The target was a MmcQ/YjbR family DNA-binding protein from Bacteroidota.

Target sequence: MEVDEIFDYALSLPHTEGTTPFGPDVIVFKTYQKVFLLLTLQSEPIRMNYKANPDDIMMQREEYPDFIFPGYHMNKKHWNTLHINRSIPTKLVKQWIQNSYLLVQPKKAKKQGK

Starting nanobody (VHH) binder, numbered sequentially along the chain: QVQLVESGGGLVQPGGRLRLSCAASGFVSSISSMQWYRQSPGTERELVAAIIFRFNLTDYGDSVKGRFTISRDNAKTTVYLEMNSLKPEDTATYYCSAKTKRGTYWGRGTQVTVSS

Backbone model:
């Protein structure tokens, strides 16, 4: 999945904004003031930090050990770092972005987002 | 190599307006983002505004949000800072910077002084 597709998909999610609180090298995506995604633009490869359930965190690292690592500068129990690549299907990367977004949603917003 | 030249600084009264320009030359196609920083004597350099070219994403320091606007021209070689409702605390040397994969380039700065 290309980085421009990730940017566009993340911003398409309701109540989402992109900000640069750490300067222009990192885009931080928030929903209802809660961070759910970070894009590190000056790294090679470009990196995406995303939140996942603790049970899924380890499975994802084990399934994609060349691309998914413990969350860099994040709580490693709740965050993974994905190195942007073309090997992982776009549909799966979108699911990880959406799941990260849902994990930080207010409970009422989750019920209404069906 | 990228070279940056700031212009448009000067002396202005409180509540006034200024427009800063930053002209980029050299390997301008390598620039991924441009920023405005400011610094007063005895302080750290402070981020004022940023624009990420790829996404046309802008962001601002809290102290200038709503008063300052960063933009760029259609040729993507000049970046502007529109400064409205200027205050004495906006007095600083304003620096343009440009980020590339090879590093960050800085202009020499332009002075903005807000005083009655």
């Amino acid at each position: 999945m290309e980085v421009d597709e990730i940017f566009d998909y993340a911003l398409s999610l309701p109540h989402t904004e992109g900000t640069t609180p750490f300067g222009p090298d990192v885009i931080v995506f928030k929903t209802y003031q809660k961070v759910f995604l970070l894009l590190t633009l000056q790294s090679e490869p470009i990196r995406m930090n995303y939140k996942a359930n603790p049970d899924d965190i380890m499975m994802q690292r084990e399934e994609y050990p060349d691309f998914i690592f413990p969350g860099y500068h994040m709580n490693k129990k709740h965050w993974n770092t994905l190195h942007i690549n073309r090997s992982i299907p776009t549909k799966l990367v979108k699911q990880w972005i959406q799941n990260s977004y849902l994990l930080v949603q207010p409970k009422k917003a989750k019920k209404q987002g069906k | 190599q990228v070279q940056l030249v700031e212009s448009g600084g000067g002396l202005v009264q409180p509540g006034g307006r200024l427009r800063l320009s930053c002209a980029a030359s050299g390997f301008v196609s390598s620039i991924s983002s441009m920023q405005w920083y400011r610094q007063s004597p005895g302080t750290e350099r402070e981020l004022v505004a940023a624009i990420i070219f790829r996404f046309n994403l802008t962001d601002y320091g809290d102290s200038v949000k709503g008063r300052f606007t960063i933009s760029r021209d259609n040729a993507k070689t000049t970046v502007y800072l529109e400064m409205n409702s200027l205050k004495p605390e906006d007095t600083a040397t304003y620096y343009c910077s440009a980020k590339t994969k090879r590093g960050t380039y800085w202009g020499r700065g332009t002075q903005v002084t807000v005083s009655s």

All structures and changes in binding described here were computational predictions, and none was checked by measurement.

The first mutant, F55N in the binder's CDR2, seemed in the predictions to hurt binding severely. In the parent sequence, F55 lay against target residues D4 and F7 on a helix, I27 on a strand and L41 in a loop. The mutant could not be placed on the target with confidence. A small, polar asparagine was probably a poor replacement for an aromatic ring on this largely hydrophobic patch.

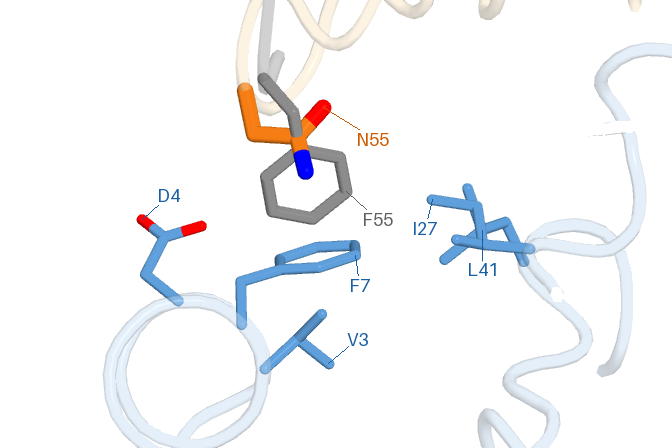
F55N near target residues V3, D4, F7, I27 and L41, with the old side chain in gray, the new one in orange and the target's residues in blue. Throughout, dashed lines are the polar contacts of just the one model drawn; a bond that most other predictions lack is treated as absent in the text.

For K99R in CDR3, the predicted result was improved binding. Both lysine and arginine rested against target P24 and formed a salt bridge with target D25, while binder Q35 lost its contact with P24 in the mutant. These contacts did not explain the gain, although the broader guanidinium group of arginine may have paired more favorably with the aspartate. K99R was carried into the parent sequence.

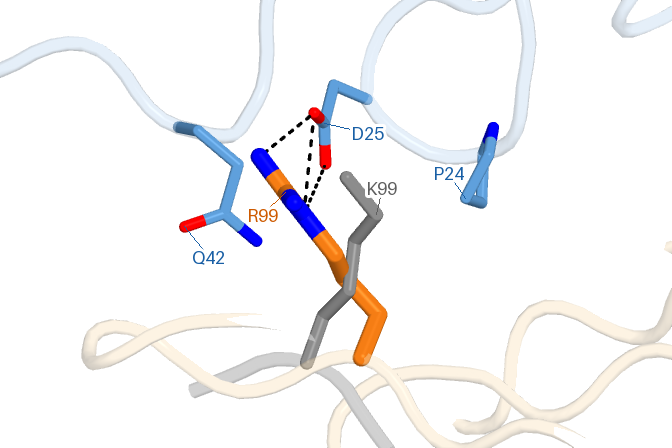
K99R with target residues P24, D25 and Q42.

R54W in CDR2 was predicted to weaken binding greatly. The arginine had formed a salt bridge with D4 on the target helix, and the tryptophan mutant had no reliable bound structure. Tryptophan is bulky and uncharged, so the loss of the charge pair was a likely cause, possibly compounded by a poor fit of the ring.

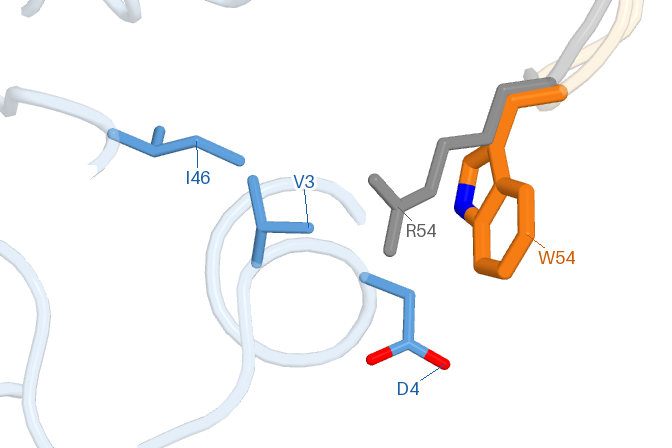
R54W with target residues V3, D4 and I46.

Predicted binding of the target deteriorated after S33H in CDR1. Serine had contacted target P24, and histidine reached both P24 and D25. Binder Q35 and A50 also came against P24, but binder I52 lost target T20 and binder R99 lost P24. The larger side chain may have shifted its neighbors around this target loop, at a cost that the new contacts did not repay.

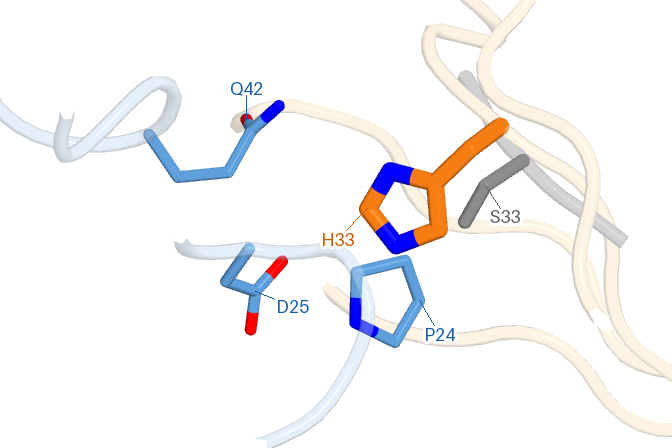
S33H with target residues P24, D25 and Q42.

The CDR2 double mutant F55Y/D59N appeared much less favorable for binding in the model. In the parent sequence, F55 covered target D4, F7, I27 and L41, while binder D59 touched target T19 and hydrogen-bonded to T20, including its backbone. No dependable binding mode emerged for the mutant. One substitution added a hydroxyl at a hydrophobic patch and the other removed the charge from a hydrogen-bond acceptor, and this mutant could not separate their effects.

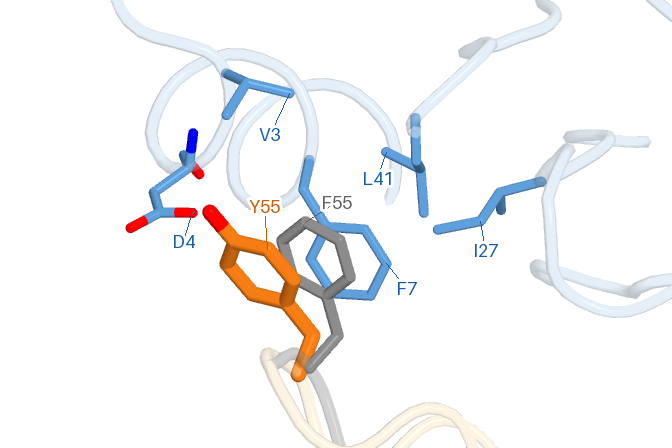
F55Y with target residues V3, D4, F7, I27 and L41, shown with the mutant laid onto the earlier design's pose.

With T100L and K101R together in CDR3, predicted binding held steady. T100 had made no consistent contact with the target, and leucine only grazed target Q42. K101 had brushed target Q42 and E44, and arginine extended these marginal contacts to L41 and S43. Binder S33 lost its contact with target P24. Both substitutions lay at the edge of the interface, which may explain their small net effect, and the parent sequence was kept.

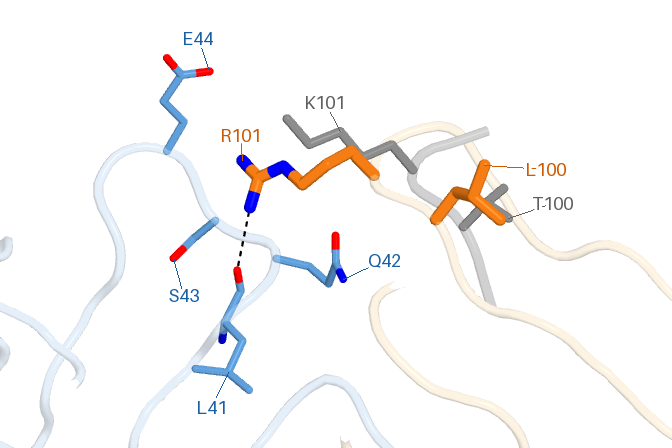
K101R and T100L with target residues L41, Q42, S43 and E44.

S33T in CDR1 weakened predicted binding. Threonine contacted target P24 as serine had, but binder R99 no longer lay against that proline. Although threonine adds only a methyl group, it fared worse, as histidine had, suggesting that this position had little room for anything larger than serine.

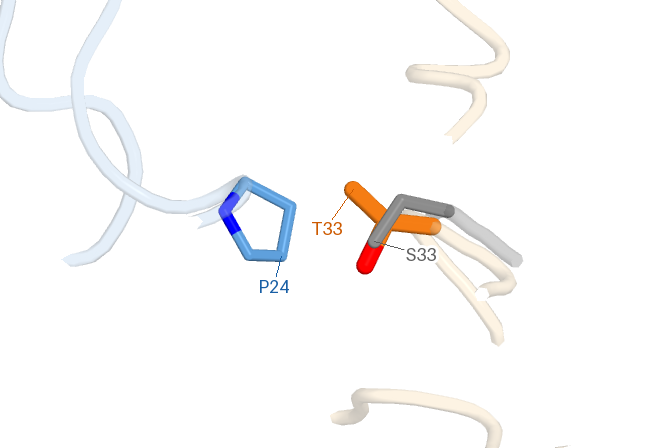
S33T with target residue P24.

Modelled binding fell sharply after L57E in CDR2. Leucine had rested on the target strand residues G18 and I27, whereas the glutamate mutant gave no trustworthy complex. A glycine and an isoleucine offer no partner for a carboxylate, so the substitution probably replaced a nonpolar contact with a charge that was costly to bury.

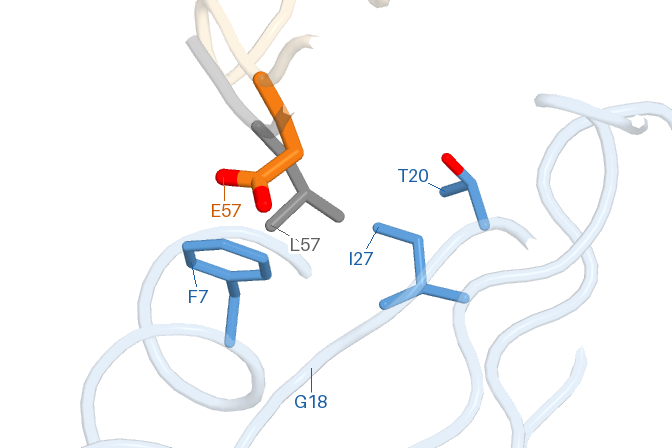
L57E with target residues F7, G18, T20 and I27.

Combining A50D in CDR2 with T100L in CDR3 seemed to help binding in the predictions. A50 had only skimmed target T20, whereas aspartate formed a hydrogen bond with it. Binder D59 gave up one hydrogen bond to T20, and binder Q35 regained contact with target P24. Position 100 made no consistent target contact as either threonine or leucine. The new hydrogen bond was a plausible source of the gain, but neither substitution was tested alone. Both entered the parent sequence, joining K99R.

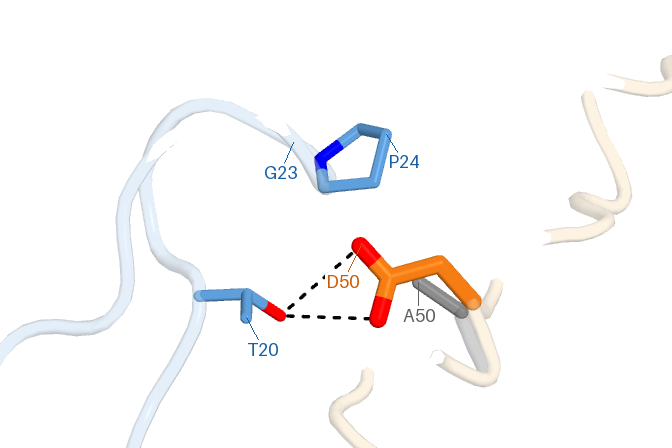
A50D with target residues T20, G23 and P24.

For F55I in CDR2, the computed outcome was a large loss of binding. The contacts of phenylalanine with target D4, F7, I27 and L41 gave way to a complex that could not be modelled reliably. Because isoleucine is also hydrophobic, nonpolar character alone appeared insufficient here. The reach and flat shape of the ring probably mattered too.

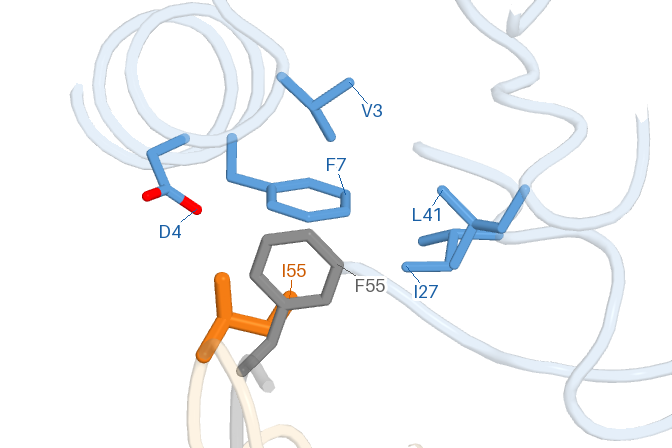
F55I with target residues V3, D4, F7, I27 and L41.

S33D in CDR1 together with L57W in CDR2 was predicted to weaken binding severely. S33 had contacted target P24, and L57 had contacted target G18 and I27, but the position of the mutant on the target was uncertain. Aspartate would bring a larger, negative side chain near target D25, and tryptophan might be too large for the space over the strands. Either or both could have been responsible.

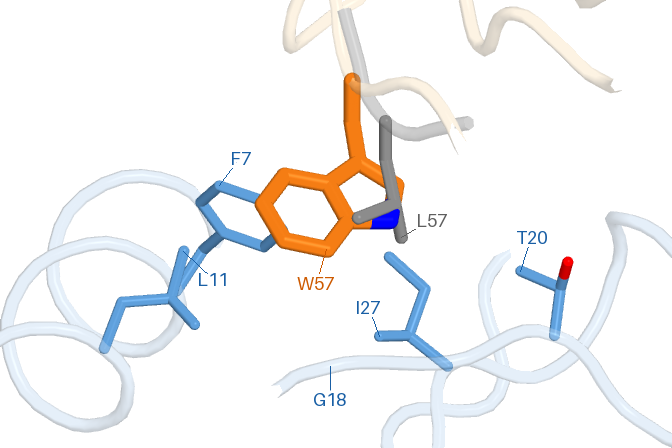
L57W with target residues F7, L11, G18, T20 and I27.

Predicted binding remained comparable after K101R alone in CDR3. Lysine had made a glancing contact with target E44, and arginine made similarly faint contacts with Q42 and E44. The substitution preserved the positive charge beside this loop without adding a firm interaction, consistent with its lack of effect. The parent sequence retained lysine.

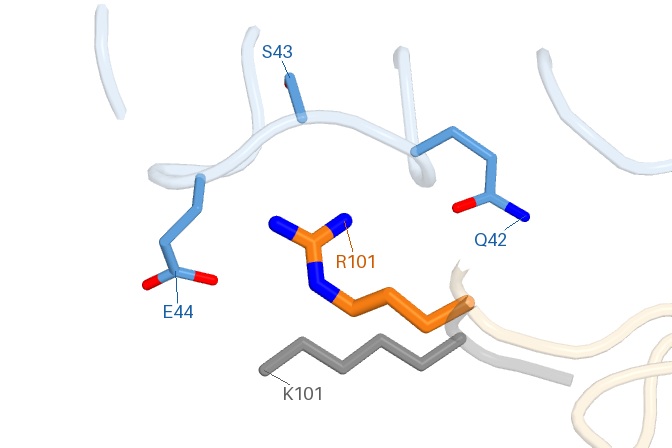
K101R with target residues Q42, S43 and E44.

The CDR2 mutant I52D/F55L seemed, by computation, to hurt binding badly. I52 had lain against target T20, P24, I27 and L41, sharing the latter pair with binder F55, which also reached D4 and F7. No credible bound arrangement was found for the mutant. Introducing a charge and removing the ring probably disrupted the same hydrophobic cluster, although the share due to each substitution was unknown.

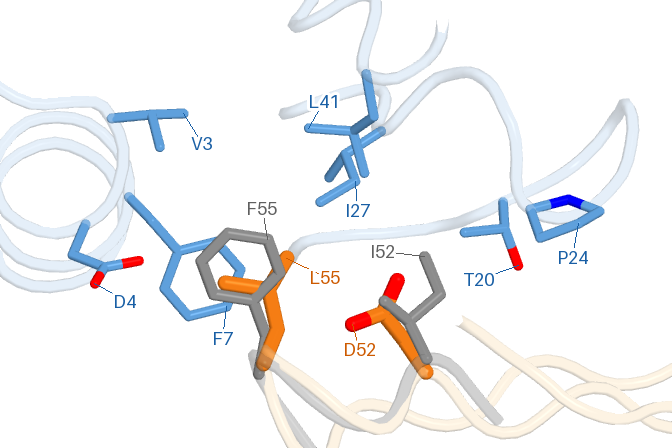
F55L and I52D with target residues V3, D4, F7, T20, P24, I27 and L41, shown with the mutant laid onto the earlier design's pose.

For F55Y on its own, the prediction was a steep deterioration in binding. The mutant could not be positioned reliably, although tyrosine retained the ring that had covered target D4, F7, I27 and L41. The added hydroxyl presumably either did not fit or was buried without a partner. This substitution could thus have accounted for the earlier F55Y/D59N result, leaving the effect of D59N unresolved.

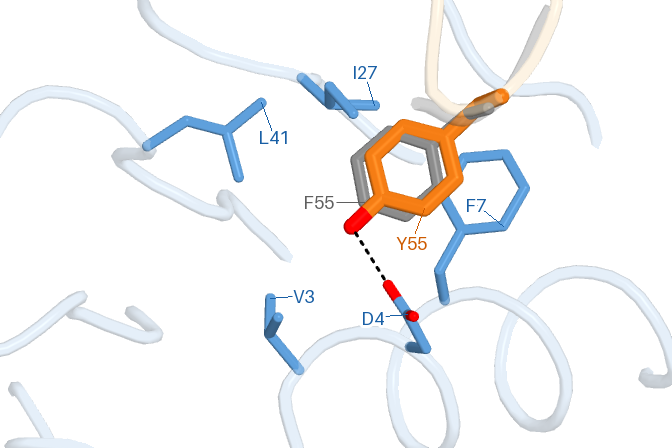
F55Y with target residues V3, D4, F7, I27 and L41.

F55V greatly weakened predicted binding. Valine kept the contact with target F7 but lost D4, I27 and L41. Elsewhere, binder R54 gained contact with target V3, binder D59 regained a hydrogen bond to target T20, and binder K101 formed a salt bridge with target E44, while binder Q35 lost P24. These gains did not compensate, apparently because valine was too short to span the patch. Together, the substitutions at position 55 pointed to a need for the size, shape and nonpolar character of phenylalanine.

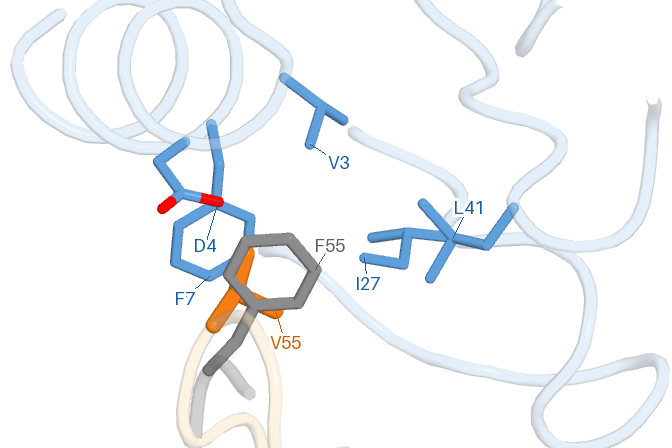
F55V with target residues V3, D4, F7, I27 and L41.

Computed binding was about the same after D50A and L57F were combined in CDR2. Returning to alanine removed the hydrogen bond from position 50 to target T20, and binder D59 recovered one to that residue. Phenylalanine kept the leucine's contacts with target G18 and I27 and added F7, T19 and T20. A gain at one position may have offset a loss at the other, or both substitutions may have been nearly neutral. The parent sequence kept D50 and L57.

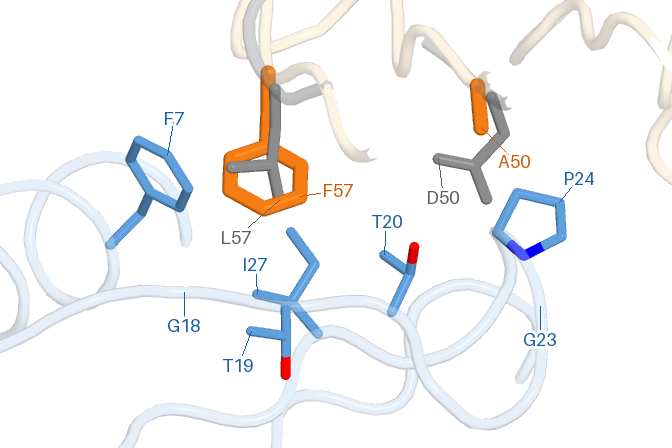
L57F and D50A with target residues F7, G18, T19, T20, G23, P24 and I27.

I52V in CDR2 appeared highly damaging to predicted binding. Isoleucine had contacted target T20, P24, I27 and L41, but valine retained only P24, and binder R99 also lost its contact with that proline. Shortening the side chain by a single carbon probably left a gap where the target loop met the hydrophobic patch.

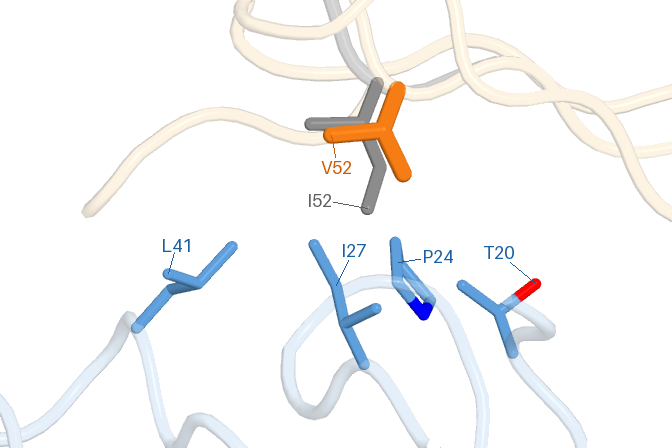
I52V with target residues T20, P24, I27 and L41.

For R99Y in CDR3, binding was predicted to deteriorate. Tyrosine lay against target P24, D25 and Q42, but could not reproduce the salt bridge from arginine to D25. The wider contact of a neutral ring was apparently worth less than a positive charge beside this aspartate.

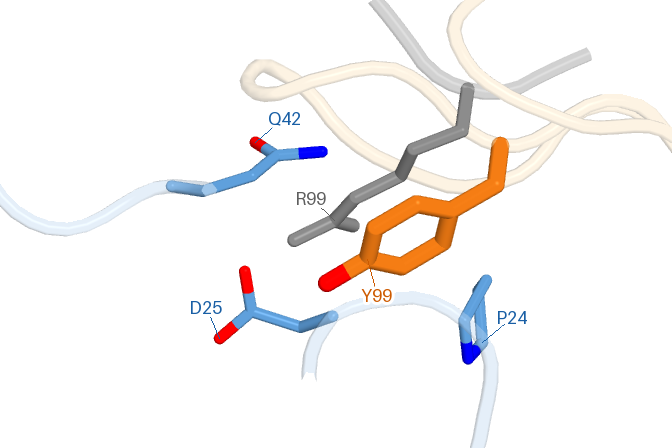
R99Y with target residues P24, D25 and Q42.

Q35M in CDR1 improved predicted binding by a large margin. Both glutamine and methionine contacted target P24, and binder R99 exchanged its contact with P24 for one with target Q42. The contacts alone did not account for the size of the gain. Methionine is similar in length to glutamine but nonpolar, so it may have suited the proline ring better and avoided burying an amide. Q35M was incorporated into the parent sequence.

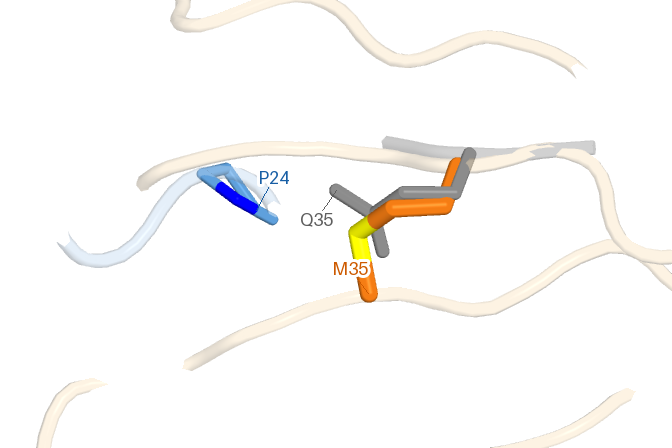
Q35M with target residue P24.

The best design overall carried Q35M, A50D, K99R and T100L. It was predicted to bind far better than the starting nanobody, and its interface was modelled with confidence.

Final sequence: QVQLVESGGGLVQPGGRLRLSCAASGFVSSISSMMWYRQSPGTERELVADIIFRFNLTDYGDSVKGRFTISRDNAKTTVYLEMNSLKPEDTATYYCSARLKRGTYWGRGTQVTVSS

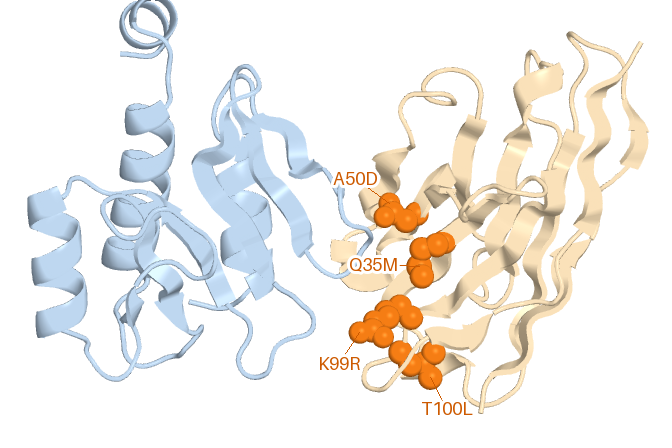
The whole final complex, with the target in pale blue, the binder in pale orange and the side chains that differ from the start as orange spheres.

For this target, the predictions favored a closely fitted hydrophobic core from CDR2. Binder F55 covered target D4, F7, I27 and L41, binder I52 linked the same patch to T20 and P24, and binder L57 lay over G18 and I27. Position 57 appeared to need a nonpolar side chain, with phenylalanine tolerated in the presence of D50A. At target P24, the preferred partners were a small serine at binder position 33 and a nonpolar methionine at 35.

Around this core, the predictions favored arginine at binder positions 54 and 99, paired with target D4 and D25. The binder's D50 and D59 supplied hydrogen bonds to target T20 and its backbone, respectively, although their individual contributions were not isolated. Positions 100 and 101 appeared more permissive, even though binder K101 formed a salt bridge with target E44 in the final model. The changes to avoid, according to the predictions, were replacing F55 even with tyrosine, shortening I52, placing a negative charge at 57, enlarging S33, and trading the arginine at 54 or 99 for a neutral aromatic ring.